Biochemist: The target is a bacterial HPr family phosphocarrier protein, with this sequence: MVLKCDLEIINEKGLHARASAKFVEIVEQHDSEVEVSFDGLTVAGDSIMGLLTLAASMGSIISLEIFGDDAKELKLALETLVAEKFYEES

The starting binder is an antibody Fv, numbered sequentially along each chain: VH: QVQLQQPGAELVQPGTSVRLSCKASGYPFILYYMHWVKQRPGQGLEWIGEIFPISDKTNYNEKFKTKATLTVDKSSSTAYMQLSSLTSEDSAVYYCTRRGIRGRALAYWGQGTLVTVSA VL: DIQMTQSPASLSASVGETVTITCRASGNIRNRLAWYQQKQGKSPQLLVYNAKNLADGVPSRFSGSESGTQYSLKINSLQPEDFGSYYCQHSSGSPWTFGSGTKLELK

Co-folded model of the target and the binder:
Amino acid sequence: MVLKCDLEIINEKGLHARASAKFVEIVEQHDSEVEVSFDGLTVAGDSIMGLLTLAASMGSIISLEIFGDDAKELKLALETLVAEKFYEES
Amino acid sequence: QVQLQQPGAELVQPGTSVRLSCKASGYPFILYYMHWVKQRPGQGLEWIGEIFPISDKTNYNEKFKTKATLTVDKSSSTAYMQLSSLTSEDSAVYYCTRRGIRGRALAYWGQGTLVTVSA
Amino acid sequence: DIQMTQSPASLSASVGETVTITCRASGNIRNRLAWYQQKQGKSPQLLVYNAKNLADGVPSRFSGSESGTQYSLKINSLQPEDFGSYYCQHSSGSPWTFGSGTKLELK
């Protein structure tokens, strides 16, 4: 199963080290893979260093491609994580 | 500090049902699978199944598919497992457990609920 | 379903000895293999994930290894707190399956 979605970064610090670590933690909970793209660069969604390389700040729209047996659950989890500002205060 | 809180014991009668609870805290409950594991006295571990709280999607070990029903209450961050048509084979410790930060491994465990089915 | 064949079922050893416990998967599990320690009357505790990676706080005398579908947990220089039961478990697809366990007893 292959799913695609776009997520807008809405936390103040963007996809910084702590936010990237939370993203990777969620990806690693699932039996699916994620590719994350921003500004012409595509990285693996299970790489903190890869996500940091994107430099996606507040307001950035990142594009996800999700592959695997539980891709629907992973998509829902990542949508929620980003919508909740990575559970940061701002 | 992920915590999974379970009642210590349940004494139940054959042929009845019981609903076991697992109160989660210290993490965003709806983003993580909750697993359930059975251990009969002096025996090994058996995986019962898992539930994903956002979607209520469940995966069961076929052995337990008619015995166990997994649910969640998102508002109270509580997972439930109902065991039906209880027999002495169901007397066991039942753990709720959550996957760890890395890998698909069970890193956080409740203390278990001892279910005793006796006439 | 993928079966995990764990051996030995029981093992007696002395403090300071080195022991190895093995699990063989009946199919390819892509190294999605965990090891757990369970002491009498306690919940299991994760020791190793992804076949070779130590969980946080696990002493370096524990190590995991793999060769094909065979997975091993090695405990160097046993300490008194290491006695108890050990289980392997795969997480490659549903259902997740545990090995039958190894009881490690003080000789």
């Amino acid at each position: 199963m292959v799913l695609k979605c776009d997520l807008e970064i809405i936390n103040e610090k963007g996809l910084h080290a702590r936010a990237s670590a939370k993203f990777v933690e969620i990806v690693e909970q699932h039996d699916s893979e994620v590719e994350v793209s921003f500004d012409g660069l595509t990285v693996a969604g299970d790489s903190i260093m890869g996500l940091l390389t994107l430099a996606a700040s507040m307001g950035s729209i990142i594009s996800l491609e999700i592959f695997g047996d539980d891709a629907k659950e992973l998509k829902l989890a990542l949508e929620t994580l980003v919508a909740e500002k990575f559970y940061e205060e701002s | 500090q992920v915590q999974l809180q379970q009642p210590g014991a349940e004494l139940v009668q054959p042929g009845t049902s019981v609903r076991l609870s697992c109160k989660a805290s210290g993490y965003p409950f709806i983003l993580y699978y909750m697993h359930w594991v059975k251990q009969r006295p002096g025996q090994g571990l058996e995986w019962i199944g898992e539930i994903f709280p956002i979607s209520d999607k469940t995966n069961y070990n076929e052995k337990f598919k008619t015995k166990a029903t997994l649910t969640v209450d998102k508002s109270s961050s509580t997972a439930y497992m109902q065991l039906s048509s209880l027999t002495s084979e169901d007397s066991a410790v039942y753990y709720c457990t959550r996957r760890g930060i890395r890998g698909r491994a069970l890193a956080y465990w409740g203390q278990g609920t001892l279910v005793t089915v006796s006439a | 379903d993928i079966q995990m064949t764990q051996s030995p079922a029981s093992l007696s050893a002395s403090v300071g000895e080195t022991v190895t416990i093995t699990c063989r998967a009946s199919g390819n599990i892509r190294n999605r293999l965990a090891w757990y320690q369970q002491k009498q009357g306690k919940s299991p505790q994760l020791l190793v994930y992804n076949a070779k990676n130590l969980a946080d706080g696990v002493p370096s005398r524990f190590s995991g290894s793999e060769s094909g579908t065979q997975y091993s947990l090695k405990i160097n220089s046993l300490q008194p707190e290491d006695f108890g039961s050990y289980y392997c478990q795969h997480s490659s697809g549903s259902p997740w399956t545990f090995g039958s366990g190894t009881k490690l007893e003080l000789k």

Where do they meet?

Structural biologist: The structures here are models, so every effect on binding is a prediction rather than a measurement. The site includes the target's helical residues E25, I26, E28, Q29, E73, L76, A77 and T80, and its loop residues H30, D31, D70 and Y87. It mixes acidic side chains with nonpolar surface and faces mainly the heavy chain's CDR loops, H1, H2 and H3.

Biochemist: The first round makes two heavy edits, P to F at position 28 in H1 and R to K at position 99 in H3. What happens?

Structural biologist: The pair is predicted to boost binding and becomes the parent sequence, on which further edits build. Heavy F28 rests against target Y87, as the proline does. Heavy K99 keeps the arginine's hydrogen bond to the backbone of target Q29 and adds packing against that residue. Heavy R104 gains a salt bridge to target D31, while light R30 loses its own. Neither edit can be credited separately.

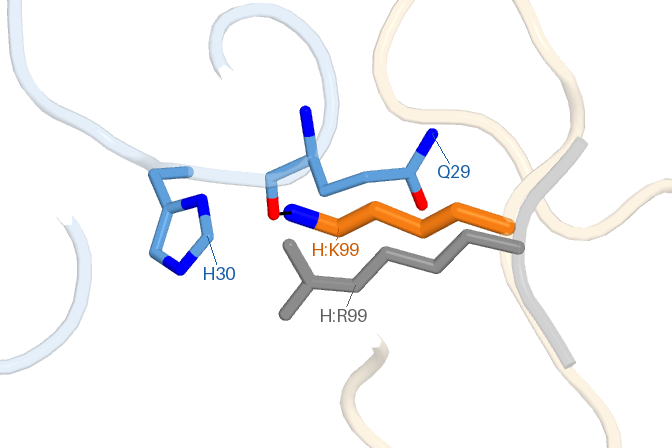
Heavy R to K at position 99 beside target Q29 and H30, with the old side chain gray, the new one orange and target residues blue. These views use one predicted model apiece and draw its polar contacts as dashes; the text counts only contacts that most of the models share.

Biochemist: What about heavy Y to D at position 32, with G to I at position 100?

Structural biologist: The predicted effect is strongly negative. In the parent sequence, heavy Y32 hydrogen-bonds to target E25 and lies against E25, I26 and Q29, while the backbone of heavy G100 bonds to Q29. The edited antibody cannot be placed reliably, so its contacts are unknown, and either edit could be responsible.

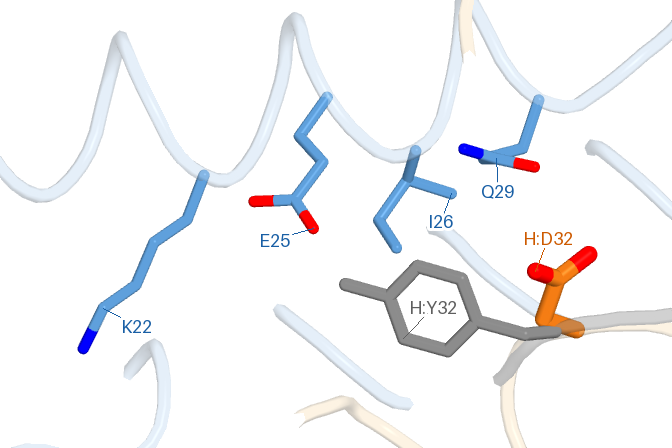
Heavy Y to D at position 32, with target K22, E25, I26 and Q29.

Biochemist: In H2, how do heavy F to I at position 52 and S to E at position 55 fare?

Structural biologist: Together they are predicted to diminish binding greatly. Heavy I52 still meets target H30 and E73, though without a broad ring. Heavy S55 only grazes target E73 and L76, whereas E55 presses against both. Crowding one acid against another may be costly, but the pair leaves that unproven. Light R32 also loses its salt bridge to target D31.

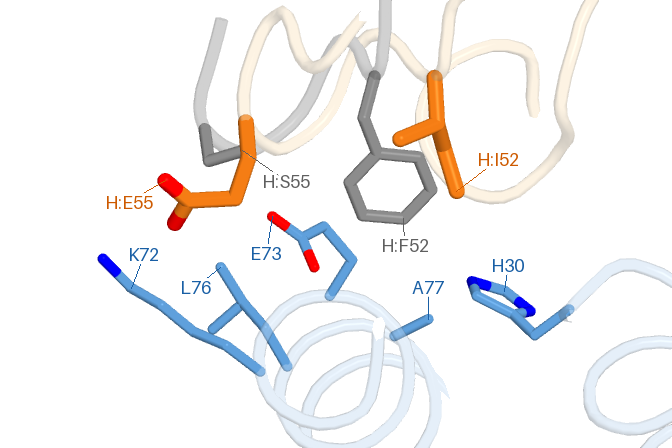
Heavy F to I at position 52 and S to E at position 55, with target H30, E73 and L76.

Biochemist: And light P to R at position 95, in that chain's third CDR?

Structural biologist: The predicted effect is negative. Neither residue makes lasting contact with the target. Elsewhere some contacts form, while heavy R104 loses a hydrogen bond to the backbone of target H30. The contacts give no clear explanation, though the proline may help shape its loop.

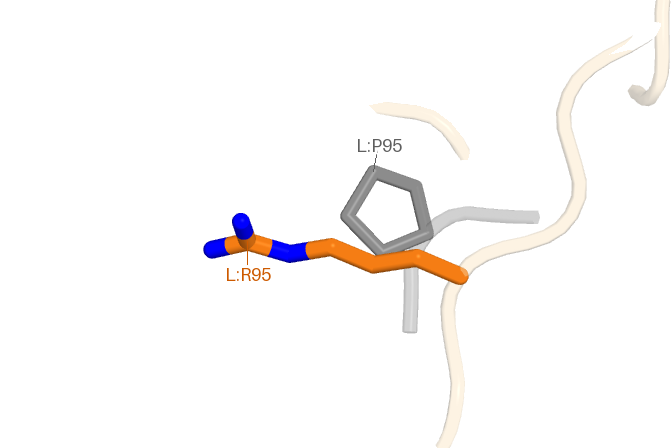
Light P to R at position 95, with no target residue near enough to draw.

Biochemist: This round pairs heavy Y to N at position 32 with F to L at position 52. What follows?

Structural biologist: Predicted binding diminishes sharply. The edits remove the ring lying over target E25, I26 and Q29 and the ring against target H30 and E73. No dependable arrangement of the complex emerges. Smaller side chains might leave both patches poorly covered, but their shares cannot be separated.

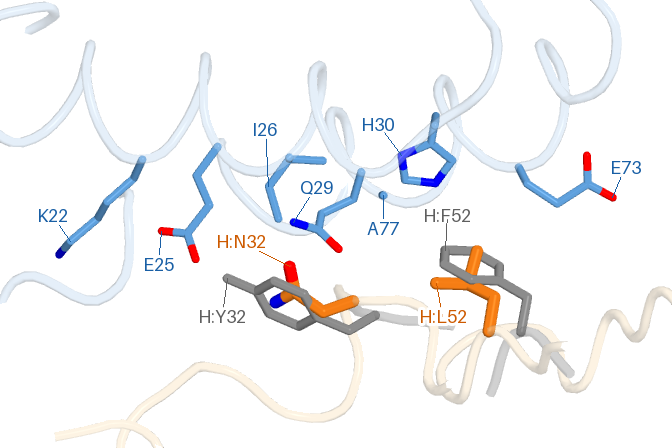
Heavy Y to N at position 32 and F to L at position 52, with target E25, I26, Q29, H30 and E73.

Biochemist: What does heavy G to P at position 100 do?

Structural biologist: It is predicted to diminish binding. The backbone hydrogen bond to target Q29 survives, but heavy R104 loses its bond to the backbone of target H30. Proline allows far fewer backbone shapes than glycine, so it may shift the rest of H3.

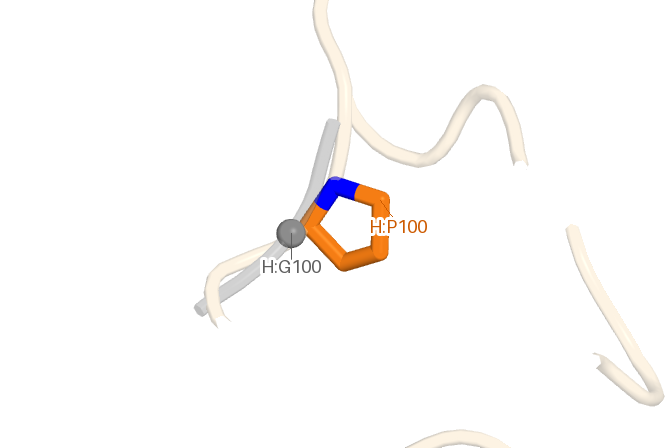
Heavy G to P at position 100, with no target residue close enough to show.

Biochemist: Now take heavy F to H at position 28 and Y to M at position 32.

Structural biologist: Here the predicted effect is heavily negative. Heavy H28 stays against target Y87. Heavy M32 still touches target E25, I26 and Q29, but lacks the hydroxyl that bonds to E25. That loss is a plausible cause, though the histidine may contribute. A new salt bridge from heavy R98 to target E25 does not rescue the pair.

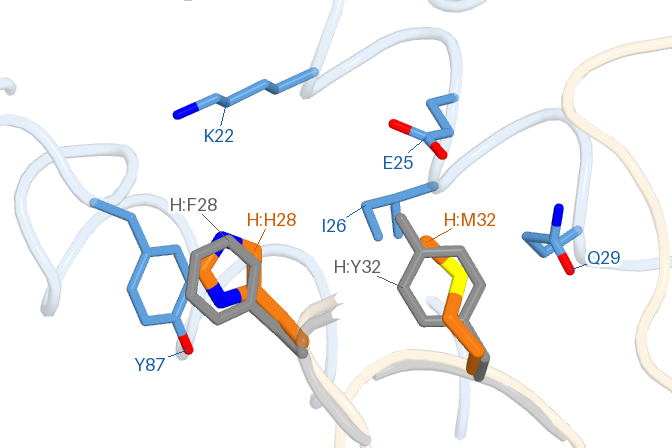
Heavy Y to M at position 32 and F to H at position 28, with target E25, I26, Q29 and Y87.

Biochemist: What comes of heavy A to G at position 107, near the end of H3?

Structural biologist: This edit is predicted to boost binding, so it joins the parent sequence. Neither residue has a persistent target contact, and heavy R104 actually loses its salt bridge to target D31. The contacts do not explain the gain. Perhaps glycine lets the loop settle more comfortably.

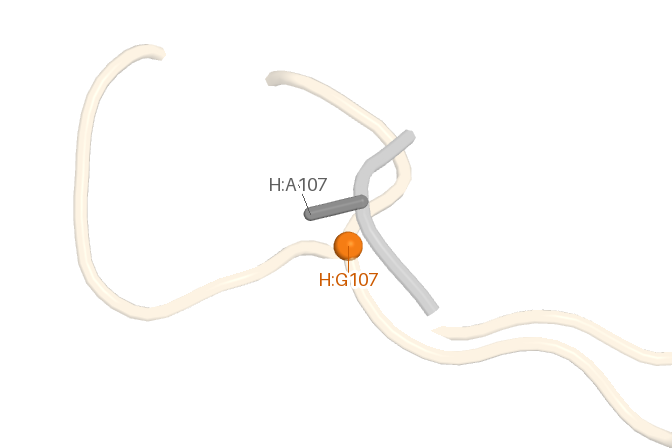
Heavy A to G at position 107, with no target residue within drawing range.

Biochemist: How about heavy K to D at position 57, in H2?

Structural biologist: The predicted effect is negative. Heavy K57 lies against target E73, a favorable meeting of opposite charges. Aspartate puts a negative charge beside that glutamate, and repulsion probably accounts for the drop, even though heavy R104 regains its salt bridge to target D31.

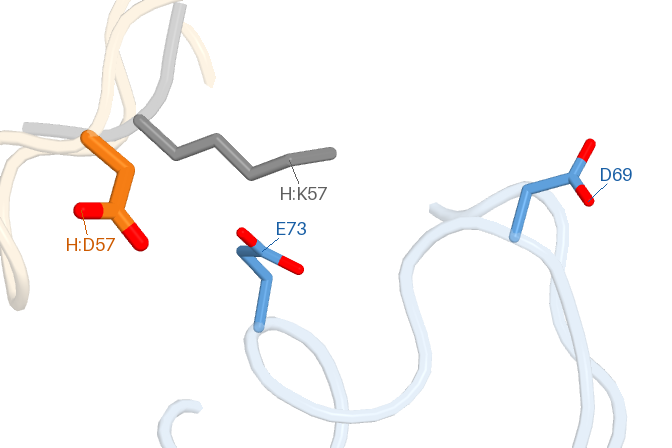
Heavy K to D at position 57, with target D69 and E73.

Biochemist: And heavy Y to D at position 32, by itself?

Structural biologist: Alone, it is predicted to diminish binding severely. The tyrosine's hydrogen bond to target E25 and its packing on I26 and Q29 give way to a complex too uncertain to describe. Aspartate is short and shares the charge of E25, so it probably suits neither role.

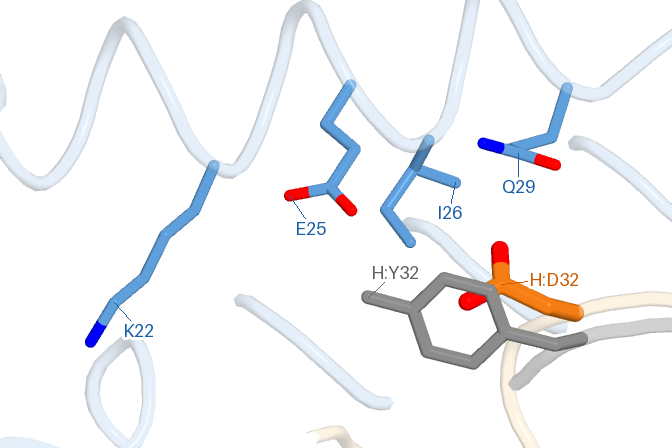
Heavy Y to D at position 32, shown with target K22, E25, I26 and Q29.

Biochemist: What happens with heavy F to N at position 28 plus G to P at position 100?

Structural biologist: Predicted binding is essentially unchanged, and the parent sequence stays. Heavy N28 still touches target Y87, and heavy P100 keeps the backbone bond to target Q29. Heavy R104 trades its bond to target H30 for a salt bridge to D31. The proline alone is unfavorable in the earlier parent sequence, so its cost may depend on context or be offset here.

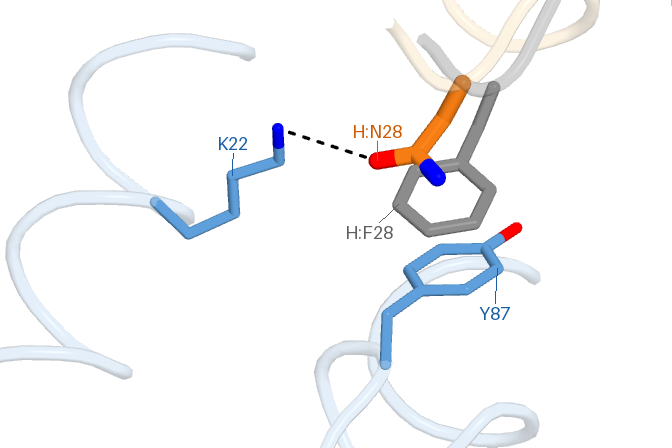
Heavy F to N at position 28, with target K22 and Y87.

Biochemist: What is the effect of heavy K to L at position 99?

Structural biologist: The predicted effect is positive, and leucine enters the parent sequence. It gives up the lysine's hydrogen bond to the backbone of target Q29 but still packs against that residue, while heavy R104 settles onto target H30 and D31. A compact nonpolar side chain may fit here without the cost of shielding a charge from water.

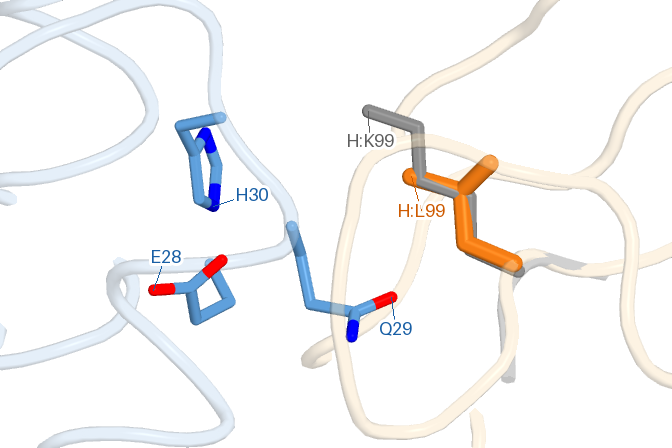
Heavy K to L at position 99, with target E28, Q29 and H30.

Biochemist: Consider heavy F to N at position 28 with G to M at position 103.

Structural biologist: That combination is predicted to diminish binding. Heavy N28 remains against target Y87. Heavy G103 bonds through its backbone to target E28, whereas M103 merely brushes E28 and Q29. Heavy R102 gains a salt bridge to target E28, but heavy R104 stops packing on H30 and D31. I suspect the methionine disturbs the loop, though it is not tested alone.

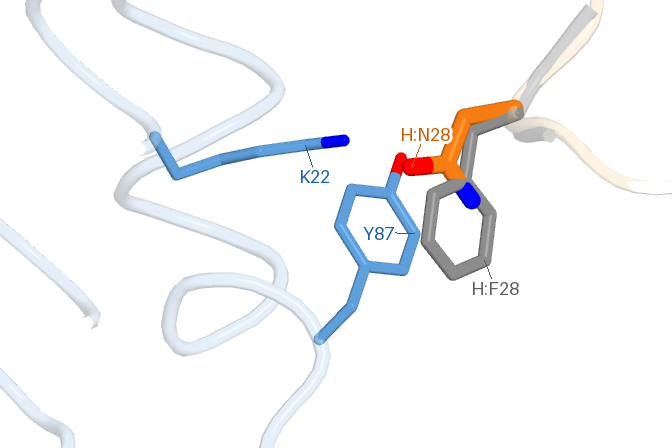
Heavy F to N at position 28, beside target K22 and Y87.

Biochemist: How does heavy Y to N at position 32 do as a single edit?

Structural biologist: Its predicted effect is strongly negative. Heavy N32 touches and hydrogen-bonds to target Q29, but no longer reaches E25 or I26, and heavy G100 loses its bond to Q29. Contacts gained elsewhere do not compensate. This position appears to need tyrosine's reach and flat ring as well as a hydrogen bond donor.

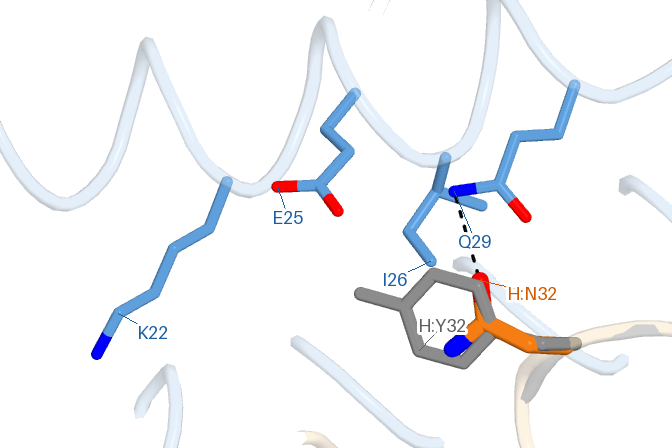
Heavy Y to N at position 32, with target K22, E25, I26 and Q29.

Biochemist: And heavy L to Y at position 99?

Structural biologist: Binding is predicted to diminish. Both side chains sit against target Q29, and new salt bridges even link heavy R98 to target E25 and heavy R102 to target E28. The contacts leave the drop unexplained, although a rigid ring may fit less well than leucine.

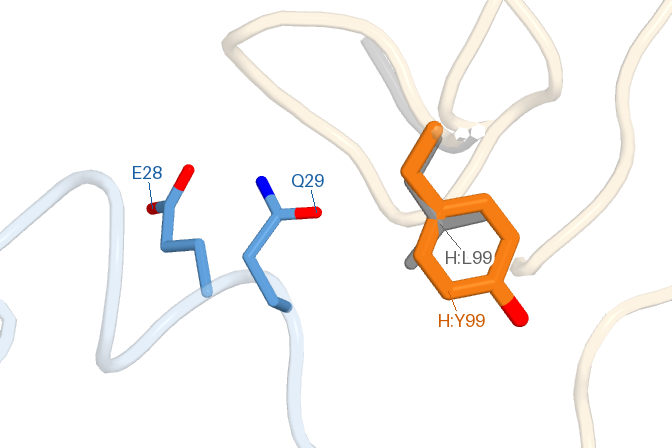
Heavy L to Y at position 99, with target E28 and Q29.

Biochemist: What about heavy R to K at position 104?

Structural biologist: The predicted effect is negative. Lysine keeps the hydrogen bond to the backbone of target Q29 and forms a salt bridge to D31, but loses arginine's packing on H30 and D31. Arginine's broad, flat tip seems to offer something that charge alone does not.

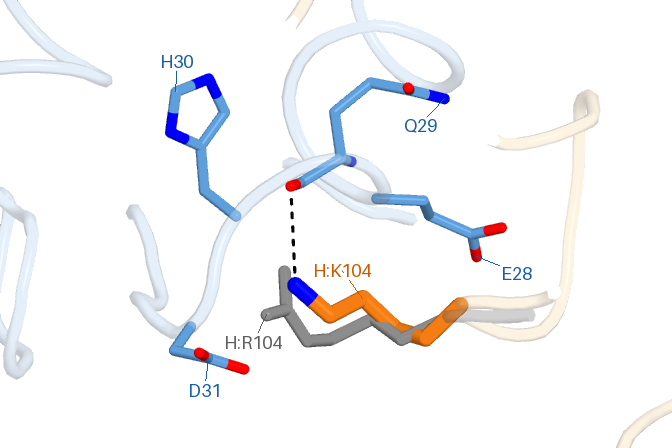
Heavy R to K at position 104, with target E28, Q29, H30 and D31.

Biochemist: How does heavy Y to D at position 33, in H1, turn out?

Structural biologist: It is predicted to diminish binding. Heavy Y33 rests on target H30 and hydrogen-bonds to D70, while aspartate does neither and only skims Q29. Added packing from heavy F52 and I54 does not make up for that. The short acid probably cannot span the gap and is poorly matched to its acidic surroundings.

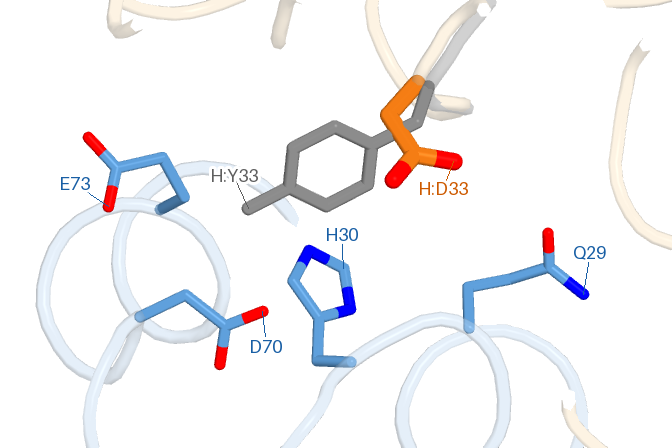
Heavy Y to D at position 33, with target Q29, H30, D70 and E73.

Biochemist: Which design comes out best overall?

Structural biologist: The one carrying heavy P to F at position 28, R to L at position 99 and A to G at position 107. Its predicted binding is far better than at the start, and its interface is modelled with confidence: VH: QVQLQQPGAELVQPGTSVRLSCKASGYFFILYYMHWVKQRPGQGLEWIGEIFPISDKTNYNEKFKTKATLTVDKSSSTAYMQLSSLTSEDSAVYYCTRLGIRGRALGYWGQGTLVTVSA VL: DIQMTQSPASLSASVGETVTITCRASGNIRNRLAWYQQKQGKSPQLLVYNAKNLADGVPSRFSGSESGTQYSLKINSLQPEDFGSYYCQHSSGSPWTFGSGTKLELK

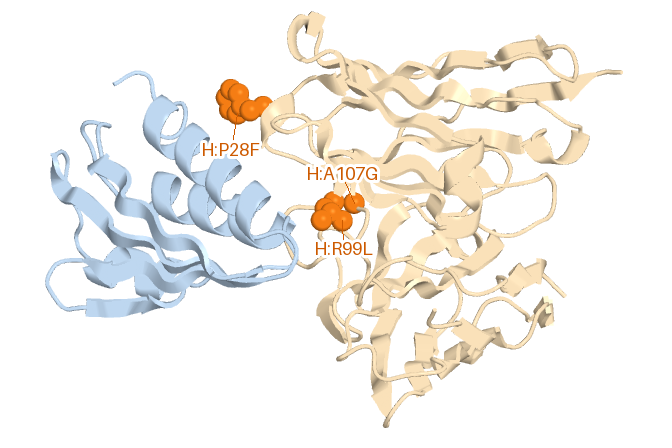
The whole final complex, with the target pale blue, the binder pale orange and side chains that differ from the start as orange spheres.

Biochemist: So what does this target want from a binder?

Structural biologist: The predictions most clearly favor tyrosine at heavy position 32, covering target I26 and Q29 while bonding to E25. They also favor heavy Y33 reaching target H30 and D70, heavy K57 opposite target E73, and heavy R104 lying over target H30 and D31. In H3, they prefer leucine to lysine or tyrosine at position 99, and glycine at 107. Heavy G100 and G103 bond to the target through their backbones and seem worth keeping, as does the ring of heavy F52, though the evidence is less direct.

Heavy L31, I54 and I101 supply nonpolar packing, and light R32 pairs with target D31, but none is varied. Heavy F28 meets target Y87, with no clear need for a ring there. The predictions argue against acidic side chains facing this acidic site, shrinking the H1 tyrosines, and putting arginine in place of light P95. They also suggest that an extra salt bridge is no substitute for a close fit.